Computed optimisation of an antibody Fv against an LprI N-terminal domain-containing protein

The target was the lysozyme inhibitor LprI N-terminal domain-containing protein from Acetobacter, possibly one domain of a longer sequence.

Target sequence, numbered sequentially: MSAILEDRPASFPGLATSHNHPAAISSRIGLLRAQNEILLQHAEALERYREACAASENPEGASAWHRLANLARNEAHWFSFRADVLEDSAKHILEPKKCA

Starting antibody Fv, each chain numbered sequentially: VH: EVQLVQSGAEVKKPGASVKVSCKASGYTSTGSDMHWVRQAPGQGLEWMGRITPNSGNTNYAQKFQGRVTMTRDTSISTAYMELSRLRSDDTAVYYCARGNLFYWGQGTLVTVSS VL: QSVLTQPPSVSEAPRQRVTISCSGSSSNIGDNNVHWYQQLPGKAPKLLIYYNDRRRAGVSDRFSGSKSGTSASLAISGLQSEDEADYYCAAYDYYPWETVFGGGTKLTVL

The two are predicted to dock like this:
Amino acid sequence: MSAILEDRPASFPGLATSHNHPAAISSRIGLLRAQNEILLQHAEALERYREACAASENPEGASAWHRLANLARNEAHWFSFRADVLEDSAKHILEPKKCA
Amino acid sequence: EVQLVQSGAEVKKPGASVKVSCKASGYTSTGSDMHWVRQAPGQGLEWMGRITPNSGNTNYAQKFQGRVTMTRDTSISTAYMELSRLRSDDTAVYYCARGNLFYWGQGTLVTVSS
Amino acid sequence: QSVLTQPPSVSEAPRQRVTISCSGSSSNIGDNNVHWYQQLPGKAPKLLIYYNDRRRAGVSDRFSGSKSGTSASLAISGLQSEDEADYYCAAYDYYPWETVFGGGTKLTVL
């Protein structure tokens, strides 16, 4: 499901009317970066539960928390990459304008 | 245009440490990762790790865990990679690369010889 | 030893087409996208293809990419002498949380 959505151009109805404006593009990049950070923090929190399960000799619980952390990290990677693609694709719009 | 300029070539003896710098200029996001990738002479690319400049969060390749430290100084848009306890097979060109390897520095040759 | 497997070299005549394969596993190519880098002699690598088949802005349409299952392919048509380079596939691997590379493929244009 997420891979299908990631193949589509980033098209958000609230941003479509000004999608080429530098501030709008910068805001979209910022939101993607923020989501990446949130997911990485979530993965770190999940690893704390993994460590607790390992400490209490619960390898099945540890494995389950590890898989959840892995999913969070994979999603974080997708947002980071999408932010980088948008930034690279729009770099000519994001650079300061020169005087005529 | 994003530009990454790295510090100059270094010659080190086995057992020493090296710290390579990478200064970013142009439009850059502090949430965009800085990666470090090395390439031994005549060999392929080897990922070493990454740092997110905004948070300082790091992730190191297993091979380098315990020997590598990645840091940054956001006030001067500069990232650093330090590799300790050098040995001859650490001789390589060390690249910084921004984001998910979209922009690359020119590379820094580190030679480790006795 | 690289995590992703590429042929060490390929060669083909000018104006012909060549493909470079890249084989991985479910935790990298299977679940993630493949990216392709060109490294000209003495230069840093340069991103050509991202998300399996998307060309970076400024990259010639002679370059194309594809992915199927845990394998990927880079195709270069209309070969020119300036295409001689090393080519690397890369993907994120969530099992070790690393970006992994292929061993690289040296392209020779005969």

All structures in this section, and all binding effects attributed to them, were computed predictions and not measurements.

1. The first mutant carried light-chain Y95I + W97N, two mutations in CDR-L3. It outperformed the starting design in silico and became the running best. Before the change, light-chain Y95 made only slight contact with target N70, while light-chain W97 lay against target R73. Both relationships survived: I95 still met N70 lightly, and N97 still rested against R73. Two large aromatic side chains had thus been exchanged for smaller ones without loss of these contacts, which suggests that their bulk was not needed here. The contacts did not explain the gain itself, and because the mutations were made together, neither could be credited alone.

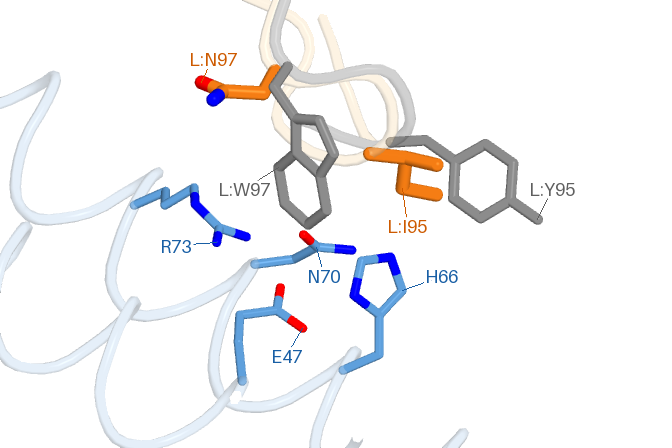
Light-chain Y95I and W97N, with the old side chains in gray, the new ones in orange and target residues E47, H66, N70 and R73 in blue. The close-ups each come from a single predicted structure, whose polar contacts are dashed; the discussion ignores those that don't recur across predictions.

2. Next came heavy-chain F102I, in CDR-H3. This mutant underperformed the running best in silico, so F102 was retained. In the running best, the phenylalanine was in contact with target F81, D84, V85 and D88. Isoleucine kept its contacts with D84 and D88 but lost those with F81 and V85, the two hydrophobic members of the group. Light-chain Y51, in CDR-L2, also lost its contact with V85. A plausible reason is that isoleucine, smaller and without an aromatic ring, covered this hydrophobic patch less well.

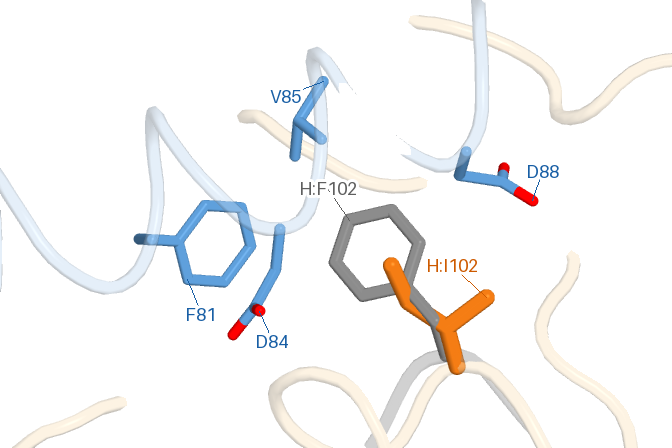
Heavy-chain F102I beside target residues F81, D84, V85 and D88.

3. Light-chain D31Q altered CDR-L1, replacing a negatively charged side chain with a neutral, polar one. In silico the mutant outperformed the running best, and Q31 was carried forward. Position 31 lay at the margin of the interface: aspartate had brushed target N74 and W78, and glutamine did the same. Elsewhere, light-chain N97 gained a hydrogen bond to target N70. Since neither N74 nor W78 carries a positive charge that could pair with aspartate, a neutral side chain may simply have suited the site better. The direct contacts were too slight to settle the matter.

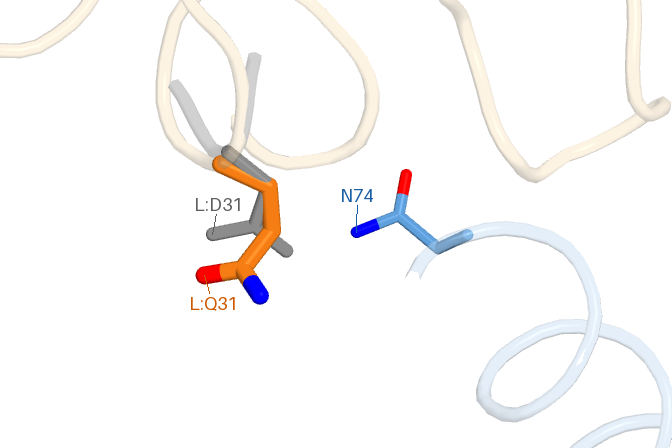
Light-chain D31Q beside target residue N74.

4. Light-chain N32S + R56D combined a mutation in CDR-L1 with one in CDR-L2. The mutant underperformed the running best by a wide margin in silico, and neither mutation was kept. Light-chain N32 had formed hydrogen bonds to target N74 and W78. Light-chain R56 had formed a salt bridge with target D88, although it also sat near the like-charged K91. The mutant's placement on the target was too uncertain for its new contacts to be read. Aspartate at position 56 would be expected to forfeit the attraction to D88, a likely contributor to the drop, but the separate effect of N32S remained unknown.

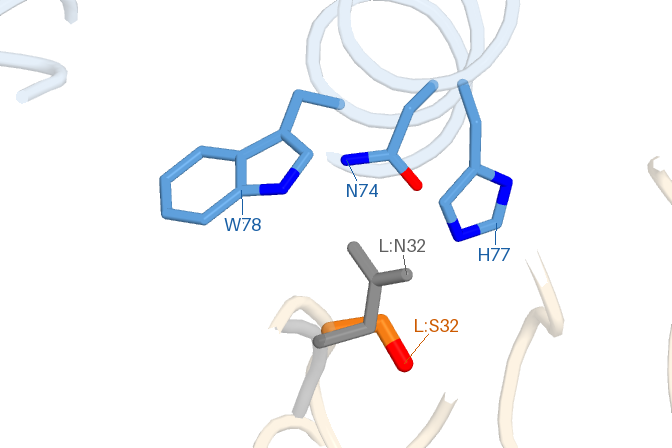
Light-chain N32S, with the variant laid onto the earlier design's pose, beside target residues N74, H77 and W78.

5. Heavy-chain G99H placed a much larger side chain in CDR-H3. It underperformed the running best in silico, and glycine stayed. G99 had made only marginal contact with target D84. The new histidine lay against D84 and E87 and formed a hydrogen bond to E87, while light-chain Y51 gained contact with target W78. Against these additions, heavy-chain N100 lost its hydrogen bond to target S80, and heavy-chain F102 lost contact with F81 and V85. The added bulk had probably disturbed neighbouring CDR-H3 contacts that mattered more than the ones it created.

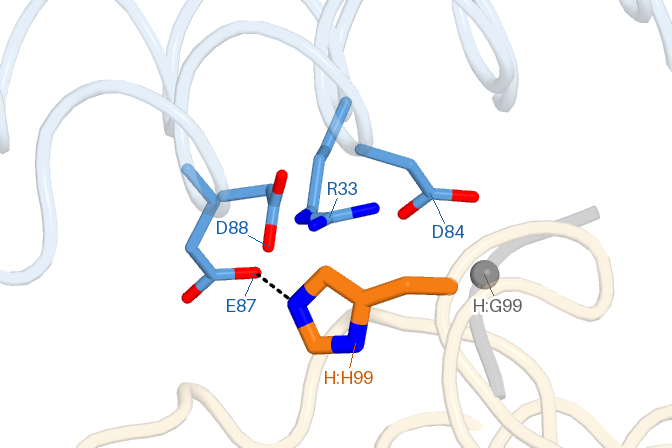
Heavy-chain G99H beside target residues R33, D84, E87 and D88.

6. In CDR-H1, heavy-chain S32R + D33S introduced a positive charge at one position and removed a negative charge at the next. The mutant fell far short of the running best in silico, and S32 and D33 were both retained. S32 had formed a hydrogen bond to target D84; D33 had touched S80 only lightly. R32 formed salt bridges with target D84 and E87, yet it was also crowded against the like-charged R33. S33 made no lasting contact, and light-chain N97 lost its hydrogen bond to N70. Repulsion from R33 may have offset part of the benefit of the salt bridges, though the paired design left the share of each mutation unresolved.

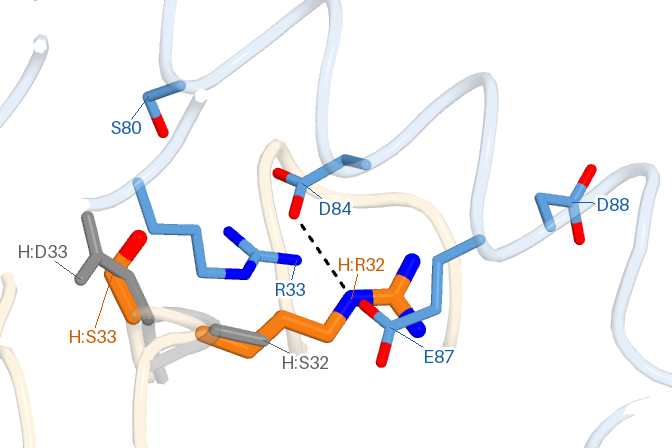
Heavy-chain S32R and D33S beside target residues R33, S80, D84, E87 and D88.

7. Heavy-chain F102I + light-chain R54K returned to CDR-H3 position 102 and added a mutation in CDR-L2. In silico, this mutant underperformed the running best by a large margin, so neither mutation was adopted. I102 remained in contact with target D84, V85 and D88 but lost F81. Light-chain R54 had been near the like-charged target R8, whereas K54 had no stable contact with the target. The loss of an aromatic side chain facing F81 was again a reasonable partial explanation. This mutant alone could not show whether R54K helped, hurt or did neither.

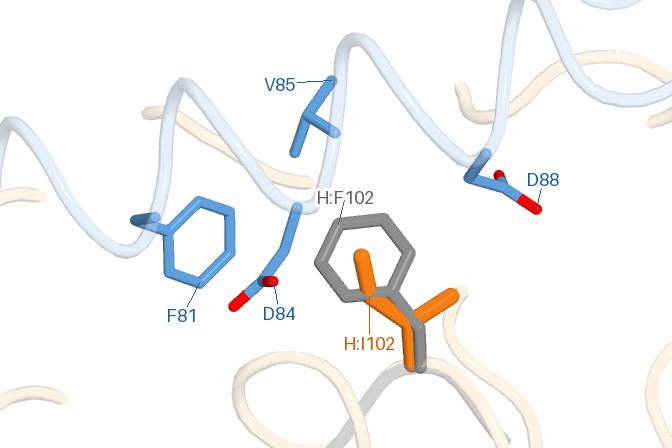
Heavy-chain F102I beside target residues F81, D84, V85 and D88.

8. Heavy-chain F102I was then examined by itself on the same running best. It, too, underperformed by a large margin in silico, and F102 was kept. As in the paired mutant, isoleucine held on to D84, V85 and D88 while contact with target F81 disappeared. Light-chain Y92 also lost its contact with target N74, and light-chain R54 no longer lay close to R8. The single mutation was therefore sufficient for a large predicted loss without R54K, consistent with a need for the larger aromatic side chain against F81.

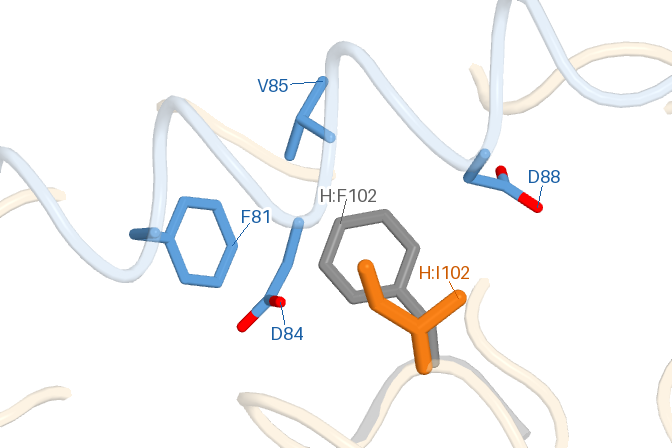
Heavy-chain F102I, tested as a single mutation, beside target residues F81, D84, V85 and D88.

9. Light-chain Q31D + R54K restored the original aspartate in CDR-L1 and placed lysine in CDR-L2. The mutant underperformed the running best in silico, leaving Q31 and R54 in place. D31 brushed target N74 and W78 just as Q31 had, so the contacts at this position offered no clear explanation. At position 54, arginine's proximity to target R8 was lost, and lysine found no stable contact of its own. The return of a negative charge at position 31 may have been unfavourable, but the result belonged to the pair.

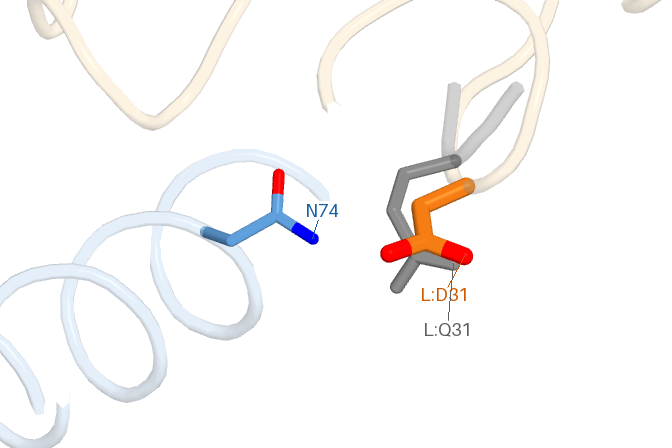
Light-chain Q31D beside target residue N74.

10. Heavy-chain G99A + light-chain Y51F joined a small enlargement in CDR-H3 to the removal of a hydroxyl group in CDR-L2. In silico the mutant underperformed the running best, and both original residues stayed. A99 gained firmer contact with target D84. Y51 had been in contact with target D7, F81 and V85; F51 instead met F12, W78 and F81, and light-chain Y50 and R54 also acquired contacts with F12. Meanwhile, heavy-chain N100 lost its hydrogen bond to S80, and the backbone hydrogen bonds from heavy-chain E1 to E95 and from heavy-chain G31 to R33 were lost. The new hydrophobic contacts evidently did not compensate in the prediction, but the two mutations could not be separated.

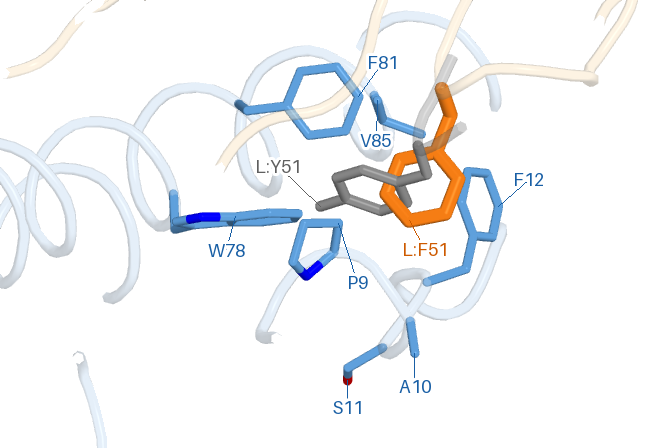
Light-chain Y51F beside target residues P9, A10, S11, F12, W78, F81 and V85.

11. Heavy-chain R98K exchanged one positively charged side chain for another in CDR-H3. The mutant outperformed the running best in silico, and K98 was carried forward. Neither arginine nor lysine made a stable contact with the target, and the only recorded change elsewhere was the loss of the backbone hydrogen bond from heavy-chain G31 to target R33. The contacts therefore left the improvement unexplained. The charge was conserved, so a simple gain or loss of charge could not account for it either.

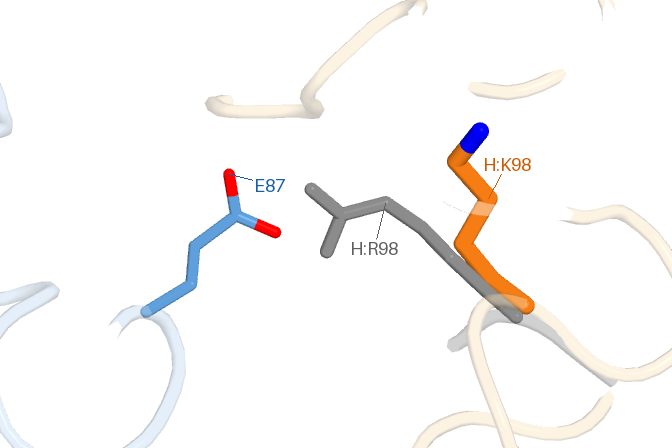
Heavy-chain R98K beside target residue E87.

12. Heavy-chain G99H was tested again, now alongside K98. It underperformed the running best by a wide margin in silico, and G99 remained. Histidine once more lay against target D84 and E87 and formed a hydrogen bond to E87. Light-chain Y51 gained contacts with F12 and W78, and the backbone hydrogen bond from heavy-chain G31 to R33 returned. However, heavy-chain N100 again lost its hydrogen bond to S80, and heavy-chain F102 lost F81 and D84. The recurring losses around N100 and F102 supported the inference that a bulky side chain at position 99 disrupted its neighbours.

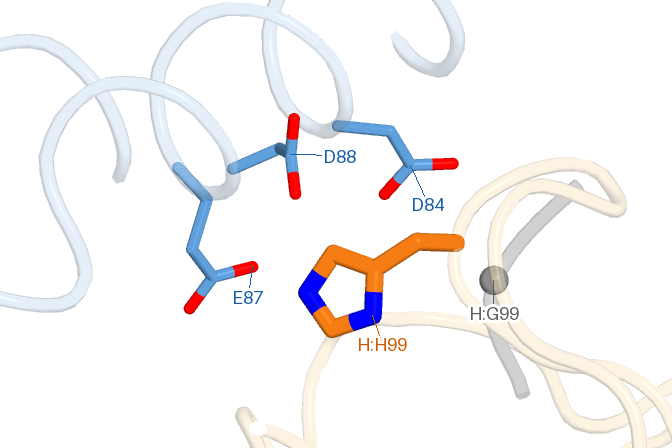
Heavy-chain G99H beside target residues D84, E87 and D88.

13. Heavy-chain F102I was likewise revisited in the K98 background. In silico, it underperformed the running best by a large margin, and phenylalanine was retained. I102 kept contact with target D84, V85 and D88 but not F81, and light-chain Y51 lost V85. Heavy-chain Y103 gained contact with D88, and heavy-chain G31 regained its backbone hydrogen bond to R33. Neither addition was enough to offset the predicted penalty. Loss of contact with F81 accompanied every test of isoleucine here, in keeping with its smaller, non-aromatic side chain.

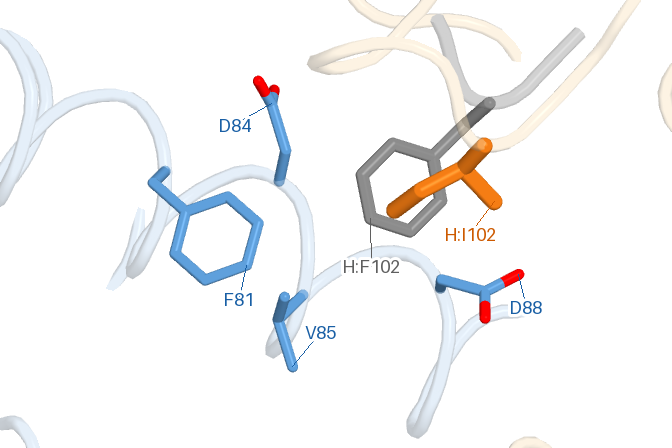
Heavy-chain F102I in the K98 background, beside target residues F81, D84, V85 and D88.

14. Light-chain Q31D isolated the CDR-L1 reversal from any change at position 54. The mutant underperformed the running best in silico, and Q31 was kept. Glutamine had made light contacts with target I4, L5, N74 and W78; aspartate retained only the one with W78. A charged side chain was probably less suitable than a neutral one beside these uncharged residues. The result agreed with the earlier gain from D31Q, although all the contacts involved were weak.

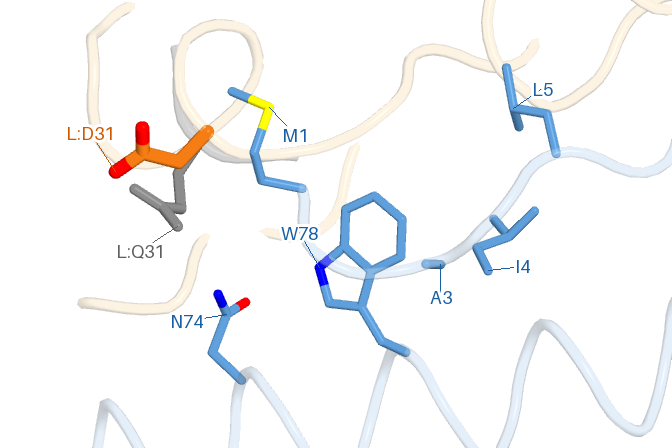
Light-chain Q31D beside target residues M1, A3, I4, L5, N74 and W78.

15. Heavy-chain S32D placed a negative charge in CDR-H1. It underperformed the running best by a wide margin in silico, and serine stayed. S32 had made slight contact with target R33, D84 and E87. D32 formed a salt bridge with R33 but also lay near the like-charged D84 and E87, and the predicted pose shifted. Heavy-chain D33 gained a hydrogen bond to N36 and heavy-chain T52 a contact with E37, while K98 came close to the like-charged R33. Heavy-chain N100 lost its hydrogen bonds to S80 and D84, and light-chain N32 lost the one to W78. Repulsion from the two acidic target residues was a likely factor.

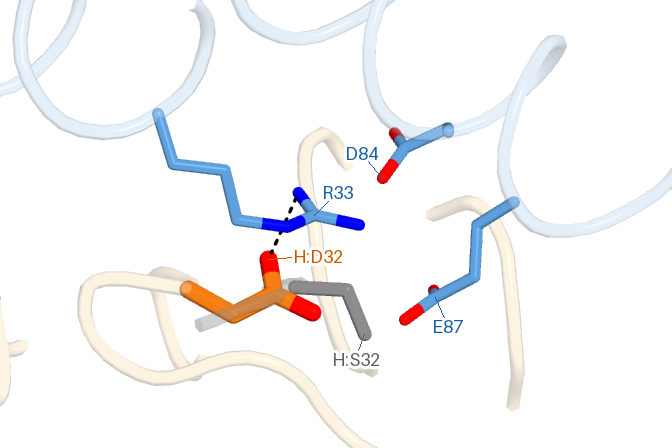
Heavy-chain S32D beside target residues R33, D84 and E87.

16. Heavy-chain S29Y introduced a large aromatic side chain in CDR-H1. In silico it performed on a par with the running best, neither clearly ahead nor behind, and S29 was retained. Serine had formed hydrogen bonds to target R33 and E87. Tyrosine gave these up for contact with target I29, and heavy-chain Y27 lost its contact with L94. New hydrophobic contact may have roughly balanced the lost polar interactions.

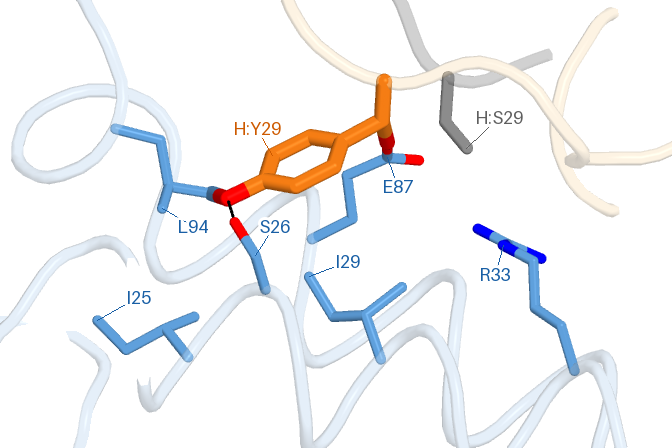
Heavy-chain S29Y beside target residues I25, S26, I29, R33, E87 and L94.

The overall best design was therefore the starting antibody with light-chain Y95I + W97N + D31Q and heavy-chain R98K. It outperformed the starting design by a wide margin in silico.

Sequence of the overall best design: VH: EVQLVQSGAEVKKPGASVKVSCKASGYTSTGSDMHWVRQAPGQGLEWMGRITPNSGNTNYAQKFQGRVTMTRDTSISTAYMELSRLRSDDTAVYYCAKGNLFYWGQGTLVTVSS VL: QSVLTQPPSVSEAPRQRVTISCSGSSSNIGQNNVHWYQQLPGKAPKLLIYYNDRRRAGVSDRFSGSKSGTSASLAISGLQSEDEADYYCAAYDYIPNETVFGGGTKLTVL

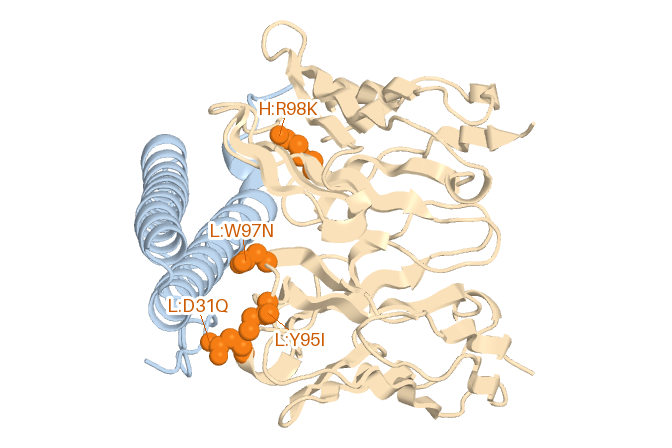
The whole final complex, with the target in pale blue, the binder in pale orange and the side chains that differ from the start shown as orange spheres.

Taken together, the predictions favored a binder that covers the target's F81 and V85 with aromatic side chains while respecting the charged residues around them. Heavy-chain F102 was the best-supported requirement: isoleucine underperformed in every test and always lost contact with F81. Light-chain Y50 and Y51 met the same patch, but Y50 was never varied and Y51F was tried only together with G99A. Beside F102, heavy-chain N100 supplied polar contacts to S80 and D84. Position 99 was best left as glycine, since histidine twice disturbed these neighbours; the evidence against alanine was weaker because it came from a pair.

At heavy-chain position 32, the predictions favored a small, neutral, polar side chain. Target R33, D84 and E87 presented both charges, so arginine and aspartate each gained a salt bridge and met a like charge, although arginine was tested only with D33S. Heavy-chain position 29 accepted either serine or tyrosine. On the light chain, a neutral glutamine was preferred to aspartate at position 31. Retaining N32 for its hydrogen bonds and a positive charge at position 56 opposite D88 appeared prudent, but those two were altered only together. Isoleucine at 95 and asparagine at 97 were favored as a pair, and lysine at heavy-chain position 98 was favored for reasons the contacts did not reveal. The main things to avoid were a smaller, non-aromatic residue at heavy-chain 102, bulk at 99 and the assumption that a new salt bridge or hydrogen bond must improve predicted binding.